# Fitting an antibody to an acidic site on a ferredoxin

This site on the thioredoxin-like [2Fe-2S] ferredoxin from Eubacterium posed a mixed chemical problem. A helix lined with carboxylates lay beside a small hydrophobic patch and a strand with accessible backbone, so a binder had to cover nonpolar surface without leaving the neighboring polar groups unpaired.

Target: MDHLQIEVCVCSACILKGAMDIIDSIESLGEVQDITGLQCSIEIKPVSCLGLPGHGKNSPIVRIGDNIIECATMETVMAHIMALA

Starting antibody Fv: VH: DVQLQESGPSLVKPSQTLSLTCSVTGDSITNGRWSWIRKFPGNRLEYMGFVRNPRDIYYNPSLKSRISITRDTSKNQYYLDLNSVTTEDTATYYCANGRLVYWGQGTLVTVSA VL: DIVLTQSPATLSVTPGNSVSLSCRASQSIDVQLHWYQQKSHESPRLLIKYAPLSISGIPSRFSGSGSGTDFTLSINSVETEDFGMYFCQQSEEYPWTFGGGTKLEIK

The predicted pose of the binder on its target:
Amino acid sequence: MDHLQIEVCVCSACILKGAMDIIDSIESLGEVQDITGLQCSIEIKPVSCLGLPGHGKNSPIVRIGDNIIECATMETVMAHIMALA
Amino acid sequence: DVQLQESGPSLVKPSQTLSLTCSVTGDSITNGRWSWIRKFPGNRLEYMGFVRNPRDIYYNPSLKSRISITRDTSKNQYYLDLNSVTTEDTATYYCANGRLVYWGQGTLVTVSA
Amino acid sequence: DIVLTQSPATLSVTPGNSVSLSCRASQSIDVQLHWYQQKSHESPRLLIKYAPLSISGIPSRFSGSGSGTDFTLSINSVETEDFGMYFCQQSEEYPWTFGGGTKLEIK
């Protein structure tokens, strides 16, 4: 696998609860990945909807591969990235 | 802050190779993807391709037999080579980072006999 | 390739008024649509990313909307420094493509 796609929902509820901060942080991280020793590139993909219930209460919602992260923070997203690298 | 600057000749003859350098400061070119874009007379923009490392390179199919994008990490530079140019390759050439957030100033390259 | 069609080609406006610029994609690109401003003799400047997302340092009078195939860049209360070219760009698939541009000029 030469890249890892990270999908972040950009619906109103997710944006209100910090999706943009997660997107900006991952975009910055992807630019340094070769220095950190990761085996693949990281691509952020904002999406209009992940098709899941619980937007609002469970926002922000992030998907990495088959894993769904609810109430996502940069820390939880980073933990999943490192587990899959 | 990330800054990019294009350099190279402003005039190239038909059938020659157009060669440009992008010098990057404020970030290492080992981080992420680095792109070339060109703007033709008449305001048409064309994404040319990117380089990250030898195993992660993209070239626009419209250019793929003529284009090469390479890097030199010791100089923190990356390069565009476009072979067999014609007058239709006259354009302003920009280097930019992979997300197209930081762009160079652009350099006009004219292809003329 | 995904074709982006911008309209109108030229938009004349009196400073202080609000305008909307359109970008249509030839197929769905979800929210993978970005807006750039380019003034004469300058490089493109990213204004809005991923359809609605704001960029730090960009005035709040710029906003984006849309998903799928129809996208809009809105400028509330146009200022004199806003005149120039505006381009949309898609990142759904390579090659990334740009719209033909909308020229915003003084009425």

The structures and binding effects here all came from computation, not experiment. Numbering runs sequentially along each chain.

At the start, light-chain K49 formed salt bridges with target D24 and E27, heavy-chain R99 with target E27 and E31, and heavy-chain R52 with target D34. The light-chain loops covered the target's V10, I15 and M20 patch and its K45 to S48 stretch. Each design was built on, and compared with, the best so far, called the template.

## 1. Heavy-chain G32→D and R33→H

With heavy-chain G32→D and R33→H in CDR-H1, predicted affinity fell. The glycine had grazed target G30 and E31, and the arginine had no stable partner. The variant could not be placed reliably and was dropped. A new carboxylate near target E31 may have been repelled, though the swaps were not separated.

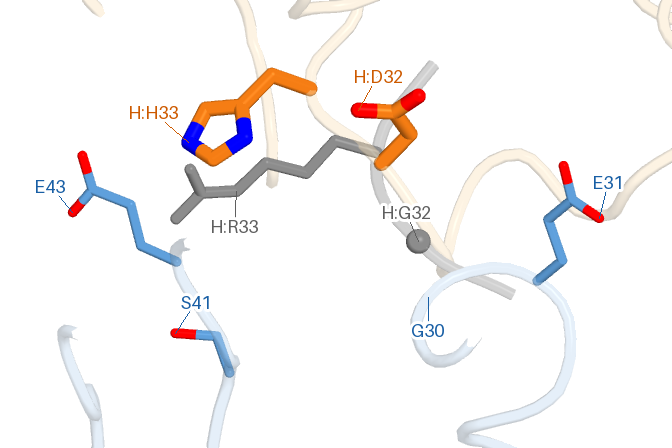
Heavy-chain G32→D and R33→H with target G30, E31, S41 and E43, old side chains in gray, new in orange and target residues in blue. Dashes in these pictures mark polar contacts in a single prediction; the text goes by what most predictions agree on, which may be fewer bonds.

## 2. Heavy-chain D27→Q and I57→T

Heavy-chain D27→Q in CDR-H1 and I57→T in CDR-H2 were computed to be favorable. The aspartate had sat close to target E31, and the neutral glutamine only brushed it, plausibly relieving repulsion. Position 57 made no lasting contact either way, but its contribution could not be excluded. Elsewhere, heavy-chain N31 settled against target D34, while light-chain E92 lost its salt bridge to target K45. This became the template.

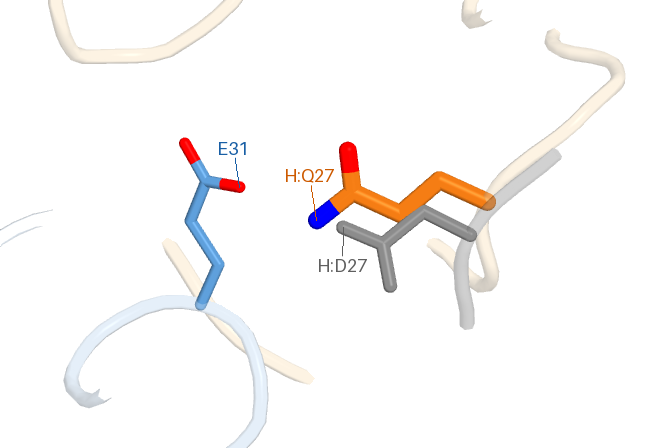
Heavy-chain D27→Q beside target E31.

## 3. Light-chain D30→N and Y50→F

For modelled binding, light-chain D30→N in CDR-L1 and Y50→F in CDR-L2 were very harmful. The aspartate had hydrogen-bonded to the backbone and side chain of target S48, and the tyrosine had rested on target P46. Both swaps roughly preserved shape, yet no convincing complex emerged, suggesting that the charge, the hydroxyl or both mattered. Neither was kept.

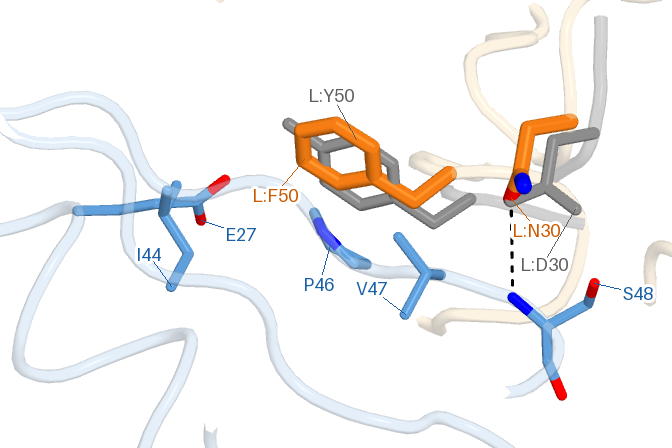
Light-chain D30→N and Y50→F with target E27, I44, P46, V47 and S48.

## 4. Heavy-chain R33→K

Heavy-chain R33→K in CDR-H1 was modelled as probably tighter than the template, and was carried forward. Neither side chain held a steady target contact at this stage, although heavy-chain Q27 now packed against target E31. The smaller cation may have let the loop settle differently.

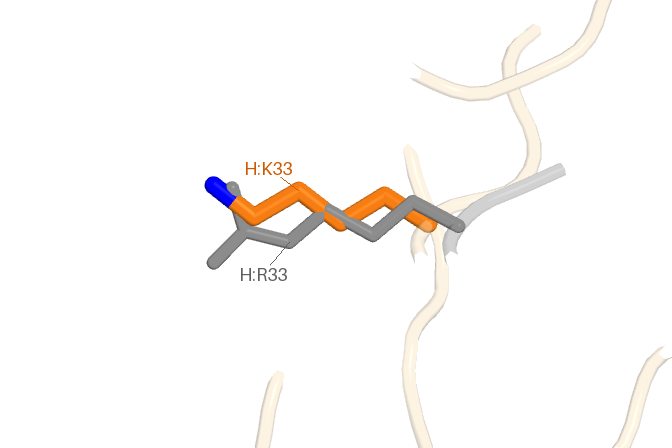
Heavy-chain R33→K, with no target residue near enough to draw.

## 5. Light-chain V31→T

With light-chain V31→T in CDR-L1, predicted affinity dropped sharply. The valine had nestled among target V10, P46, V47 and S48, whereas the variant had no dependable placement. Threonine is nearly the same shape but trades a methyl for a hydroxyl, so the likely cost was burying a polar group without a partner. The valine stayed.

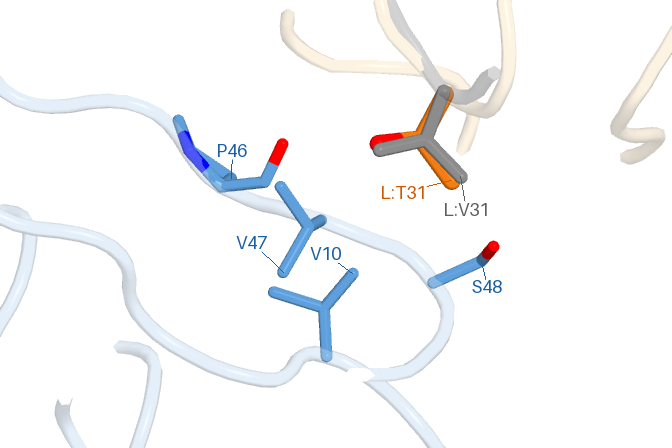
Light-chain V31→T among target V10, P46, V47 and S48.

## 6. Heavy-chain P54→E and light-chain Y94→R

Heavy-chain P54→E in CDR-H2 and light-chain Y94→R in CDR-L3 together had essentially no computed effect. Neither position engaged the target consistently before or after, which fitted the flat result. The template was unchanged.

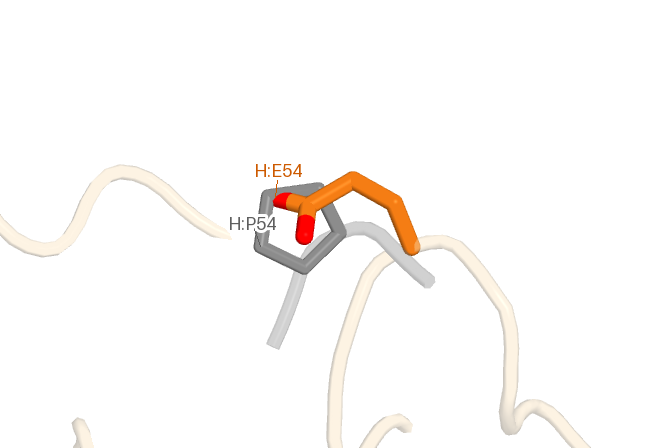
Heavy-chain P54→E, with no target residue within drawing range.

## 7. Light-chain D30→K and L53→R

Light-chain D30→K in CDR-L1 and L53→R in CDR-L2 badly damaged predicted binding. They removed the aspartate that bonded to target S48 and the leucine that covered target V10, I15 and M20. The variant could not be positioned with confidence and was discarded. Cations might seem suited to an acidic target, but these positions faced hydrogen-bond donors and hydrocarbon, which probably outweighed overall charge.

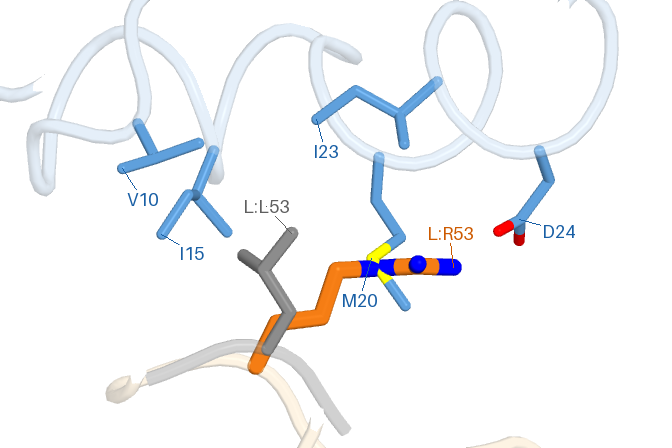
Light-chain L53→R, laid onto the earlier design's pose, with target V10, I15, M20, I23 and D24.

## 8. Light-chain P52→Y

Light-chain P52→Y in CDR-L2 came out of the calculation as probably looser than the template, and was set aside. The proline had lain against target I15, while the tyrosine instead pressed on target V10 and hydrogen-bonded to its backbone. However, light-chain D30 lost its packing against target S48, as did light-chain V31 against target V10. The larger ring seemed to gain its contacts at the expense of CDR-L1 in this background.

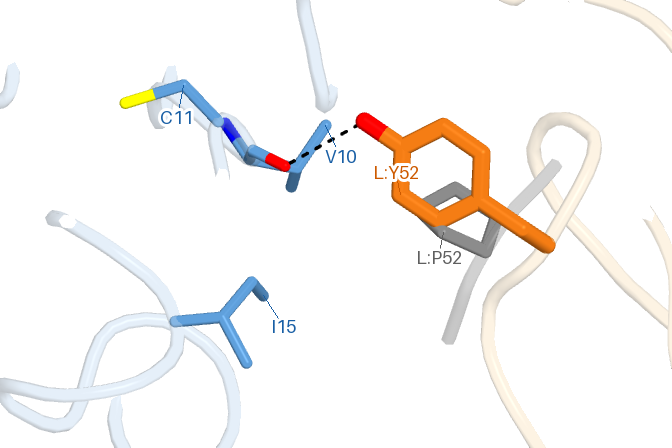
Light-chain P52→Y with target V10, C11 and I15.

## 9. Heavy-chain R52→Q and light-chain Q32→W

For heavy-chain R52→Q in CDR-H2 with light-chain Q32→W in CDR-L1, expected affinity fell steeply. By now the arginine only skimmed target S41, but the light-chain glutamine hydrogen-bonded to the backbone of target P46. The variant yielded no trustworthy complex and was rejected. Replacing that amide with a bulky indole was the likelier cause, though neither swap was tested alone.

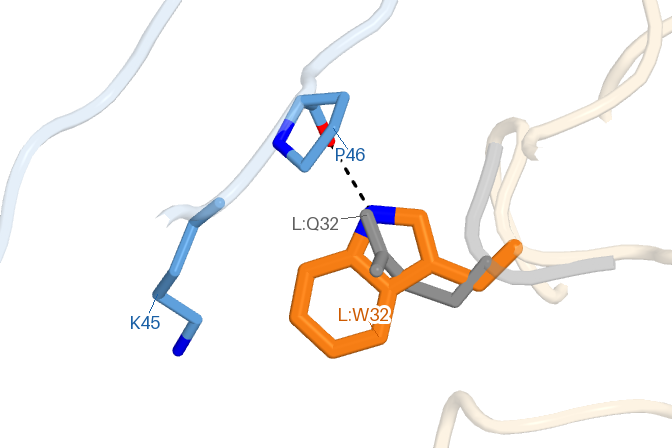
Light-chain Q32→W beside target K45 and P46.

## 10. Light-chain P52→Y and Y94→R

Light-chain P52→Y combined with Y94→R was predicted to be favorable, and became the template. The tyrosine again exchanged the proline's contact with target I15 for packing and a backbone hydrogen bond at target V10. Light-chain V31 came away from target V10, and light-chain L53 from target I15.

Only Y94→R distinguished this from design 8, so the arginine helped alongside the tyrosine, although it had no persistent target contact. No loss of light-chain D30 packing appeared this time, but the contacts did not reveal how the arginine acted.

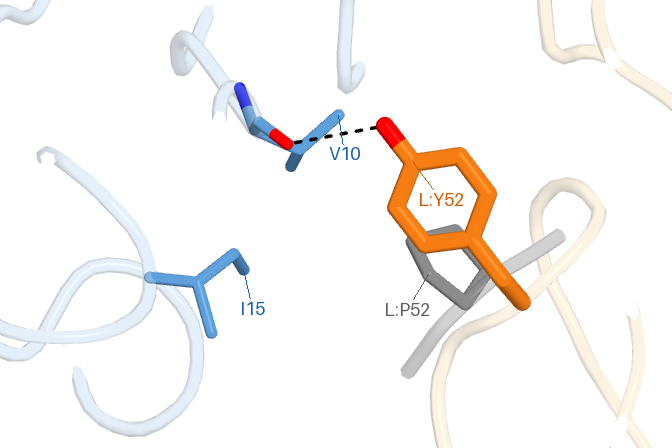
Light-chain P52→Y with target V10 and I15.

## 11. Light-chain K49→R and L53→Q

For computed binding, light-chain K49→R in the framework and L53→Q in CDR-L2 were strongly detrimental. The lysine had bridged target D24 and E27, and the leucine had leaned on target M20. No reliable arrangement was found afterward, and the template stood. The broader guanidinium may have fitted the acids poorly, or the amide may have been too polar for the methionine.

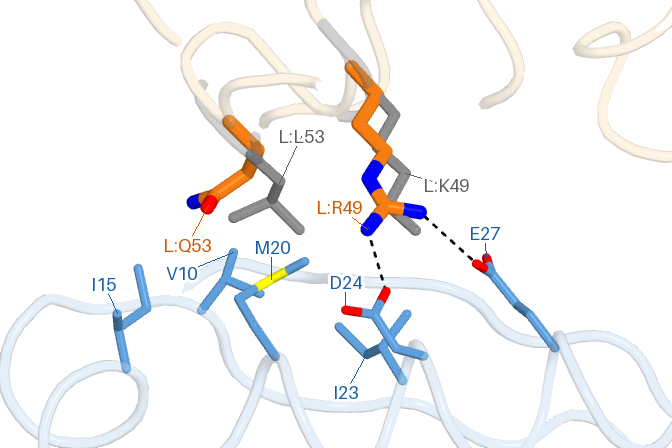
Light-chain K49→R and L53→Q with target V10, I15, M20, I23, D24 and E27.

## 12. Heavy-chain N31→P and light-chain L53→K

Heavy-chain N31→P in CDR-H1 with light-chain L53→K was modelled as probably much looser, and was not kept. The asparagine had packed against target Q33 and D34, hydrogen-bonding to the latter's backbone and side chain. Proline cannot donate hydrogen bonds, and lysine put a charge where leucine had met target M20. Either could explain why the variant lacked a well-defined pose.

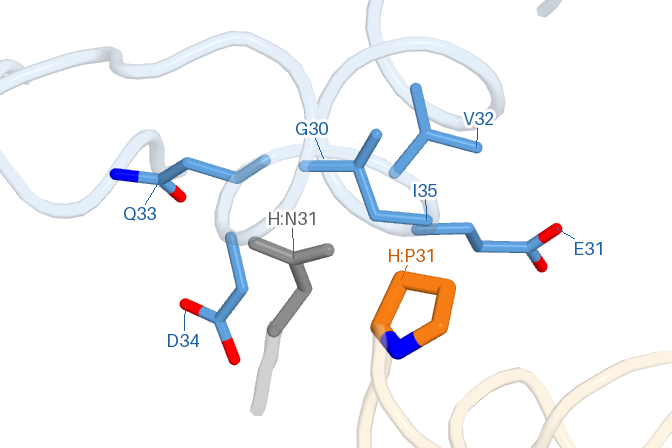
Heavy-chain N31→P with target G30 through I35.

## 13. Heavy-chain T30→S and P54→E

With heavy-chain T30→S in CDR-H1 and P54→E in CDR-H2, predicted affinity rose, and both entered the template. Neither position held onto the target before or after, but heavy-chain N31 gained hydrogen bonds to the backbone of target E31 and Q33, suggesting an indirect adjustment of the loop. P54→E had appeared in the neutral design 6, but with another partner and template, so the credit could not be divided.

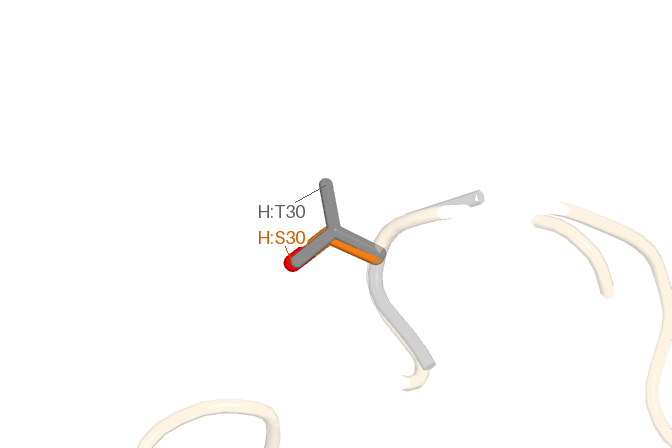
Heavy-chain T30→S, with no target residue close enough to show.

## 14. Heavy-chain R52→K and light-chain L53→S

Heavy-chain R52→K with light-chain L53→S was computed to be highly unfavorable. The arginine had come to rest against target S41, and the leucine against target V10 and M20. The variant's placement was uncertain, and it was dropped. Serine was probably too small and polar to cover that patch, although the lysine may also have contributed.

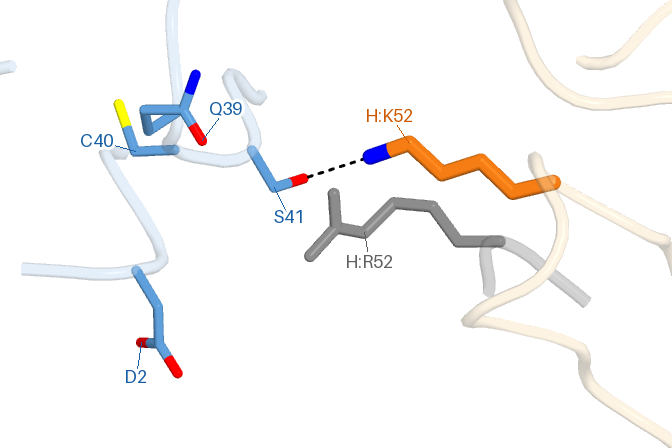
Heavy-chain R52→K with target D2, Q39, C40 and S41.

## 15. Heavy-chain Y102→H

For predicted binding, heavy-chain Y102→H in CDR-H3 was inconsequential. The tyrosine had made only glancing contact with target E31 and the histidine made none that lasted, so there was apparently little to lose. The template kept its tyrosine.

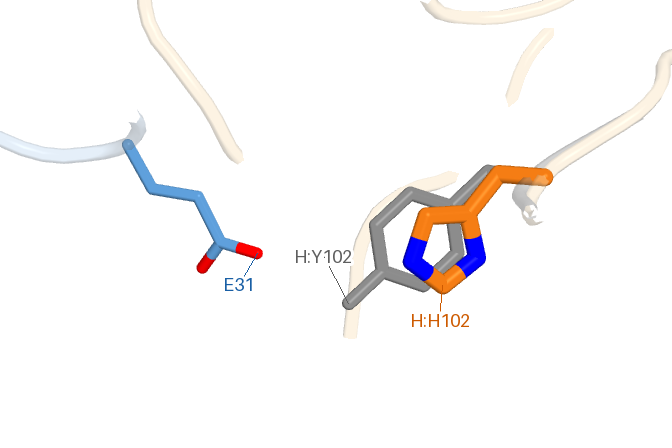
Heavy-chain Y102→H near target E31.

## The final design and what the target wants

Design 13 was the overall best, with a confidently modelled interface and far better predicted binding than the start.

Final Fv: VH: DVQLQESGPSLVKPSQTLSLTCSVTGQSISNGKWSWIRKFPGNRLEYMGFVRNERDTYYNPSLKSRISITRDTSKNQYYLDLNSVTTEDTATYYCANGRLVYWGQGTLVTVSA VL: DIVLTQSPATLSVTPGNSVSLSCRASQSIDVQLHWYQQKSHESPRLLIKYAYLSISGIPSRFSGSGSGTDFTLSINSVETEDFGMYFCQQSEERPWTFGGGTKLEIK

It carried heavy-chain D27→Q, T30→S, R33→K, P54→E and I57→T, with light-chain P52→Y and Y94→R. In its model, heavy-chain K33 formed a salt bridge with target E43, and light-chain E92 again paired with target K45.

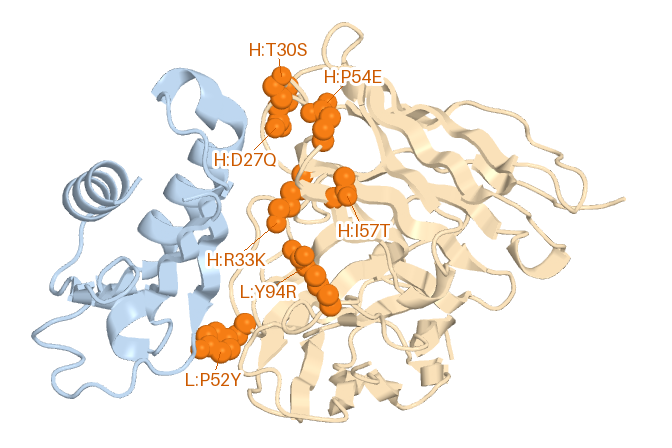
The final complex, with the target pale blue, the binder pale orange and side chains that differ from the start as orange spheres.

On the light chain, the predictions favored nonpolar V31 against target V47 and S48, and nonpolar L53 over target V10 and M20. Around these, light-chain D30 and Q32 supplied hydrogen bonds to target S48 and P46, and light-chain Y50 laid a ring on that proline. Light-chain Y52 reached the backbone of target V10, but was favored only with light-chain R94.

Along the acidic helix, the favored models placed cations where they met carboxylates directly, at light-chain K49 and heavy-chain R99. They used neutral amides at heavy-chain Q27, beside target E31, and heavy-chain N31, which hydrogen-bonded to the helix backbone.

The predictions argued against acids near target E31, a polar group at light-chain 31, polar or charged replacements for light-chain L53, and removal of the hydrogen-bonding side chains. Of these warnings, only the one for light-chain 31 rested on a single swap, and the others were inferred from pairs.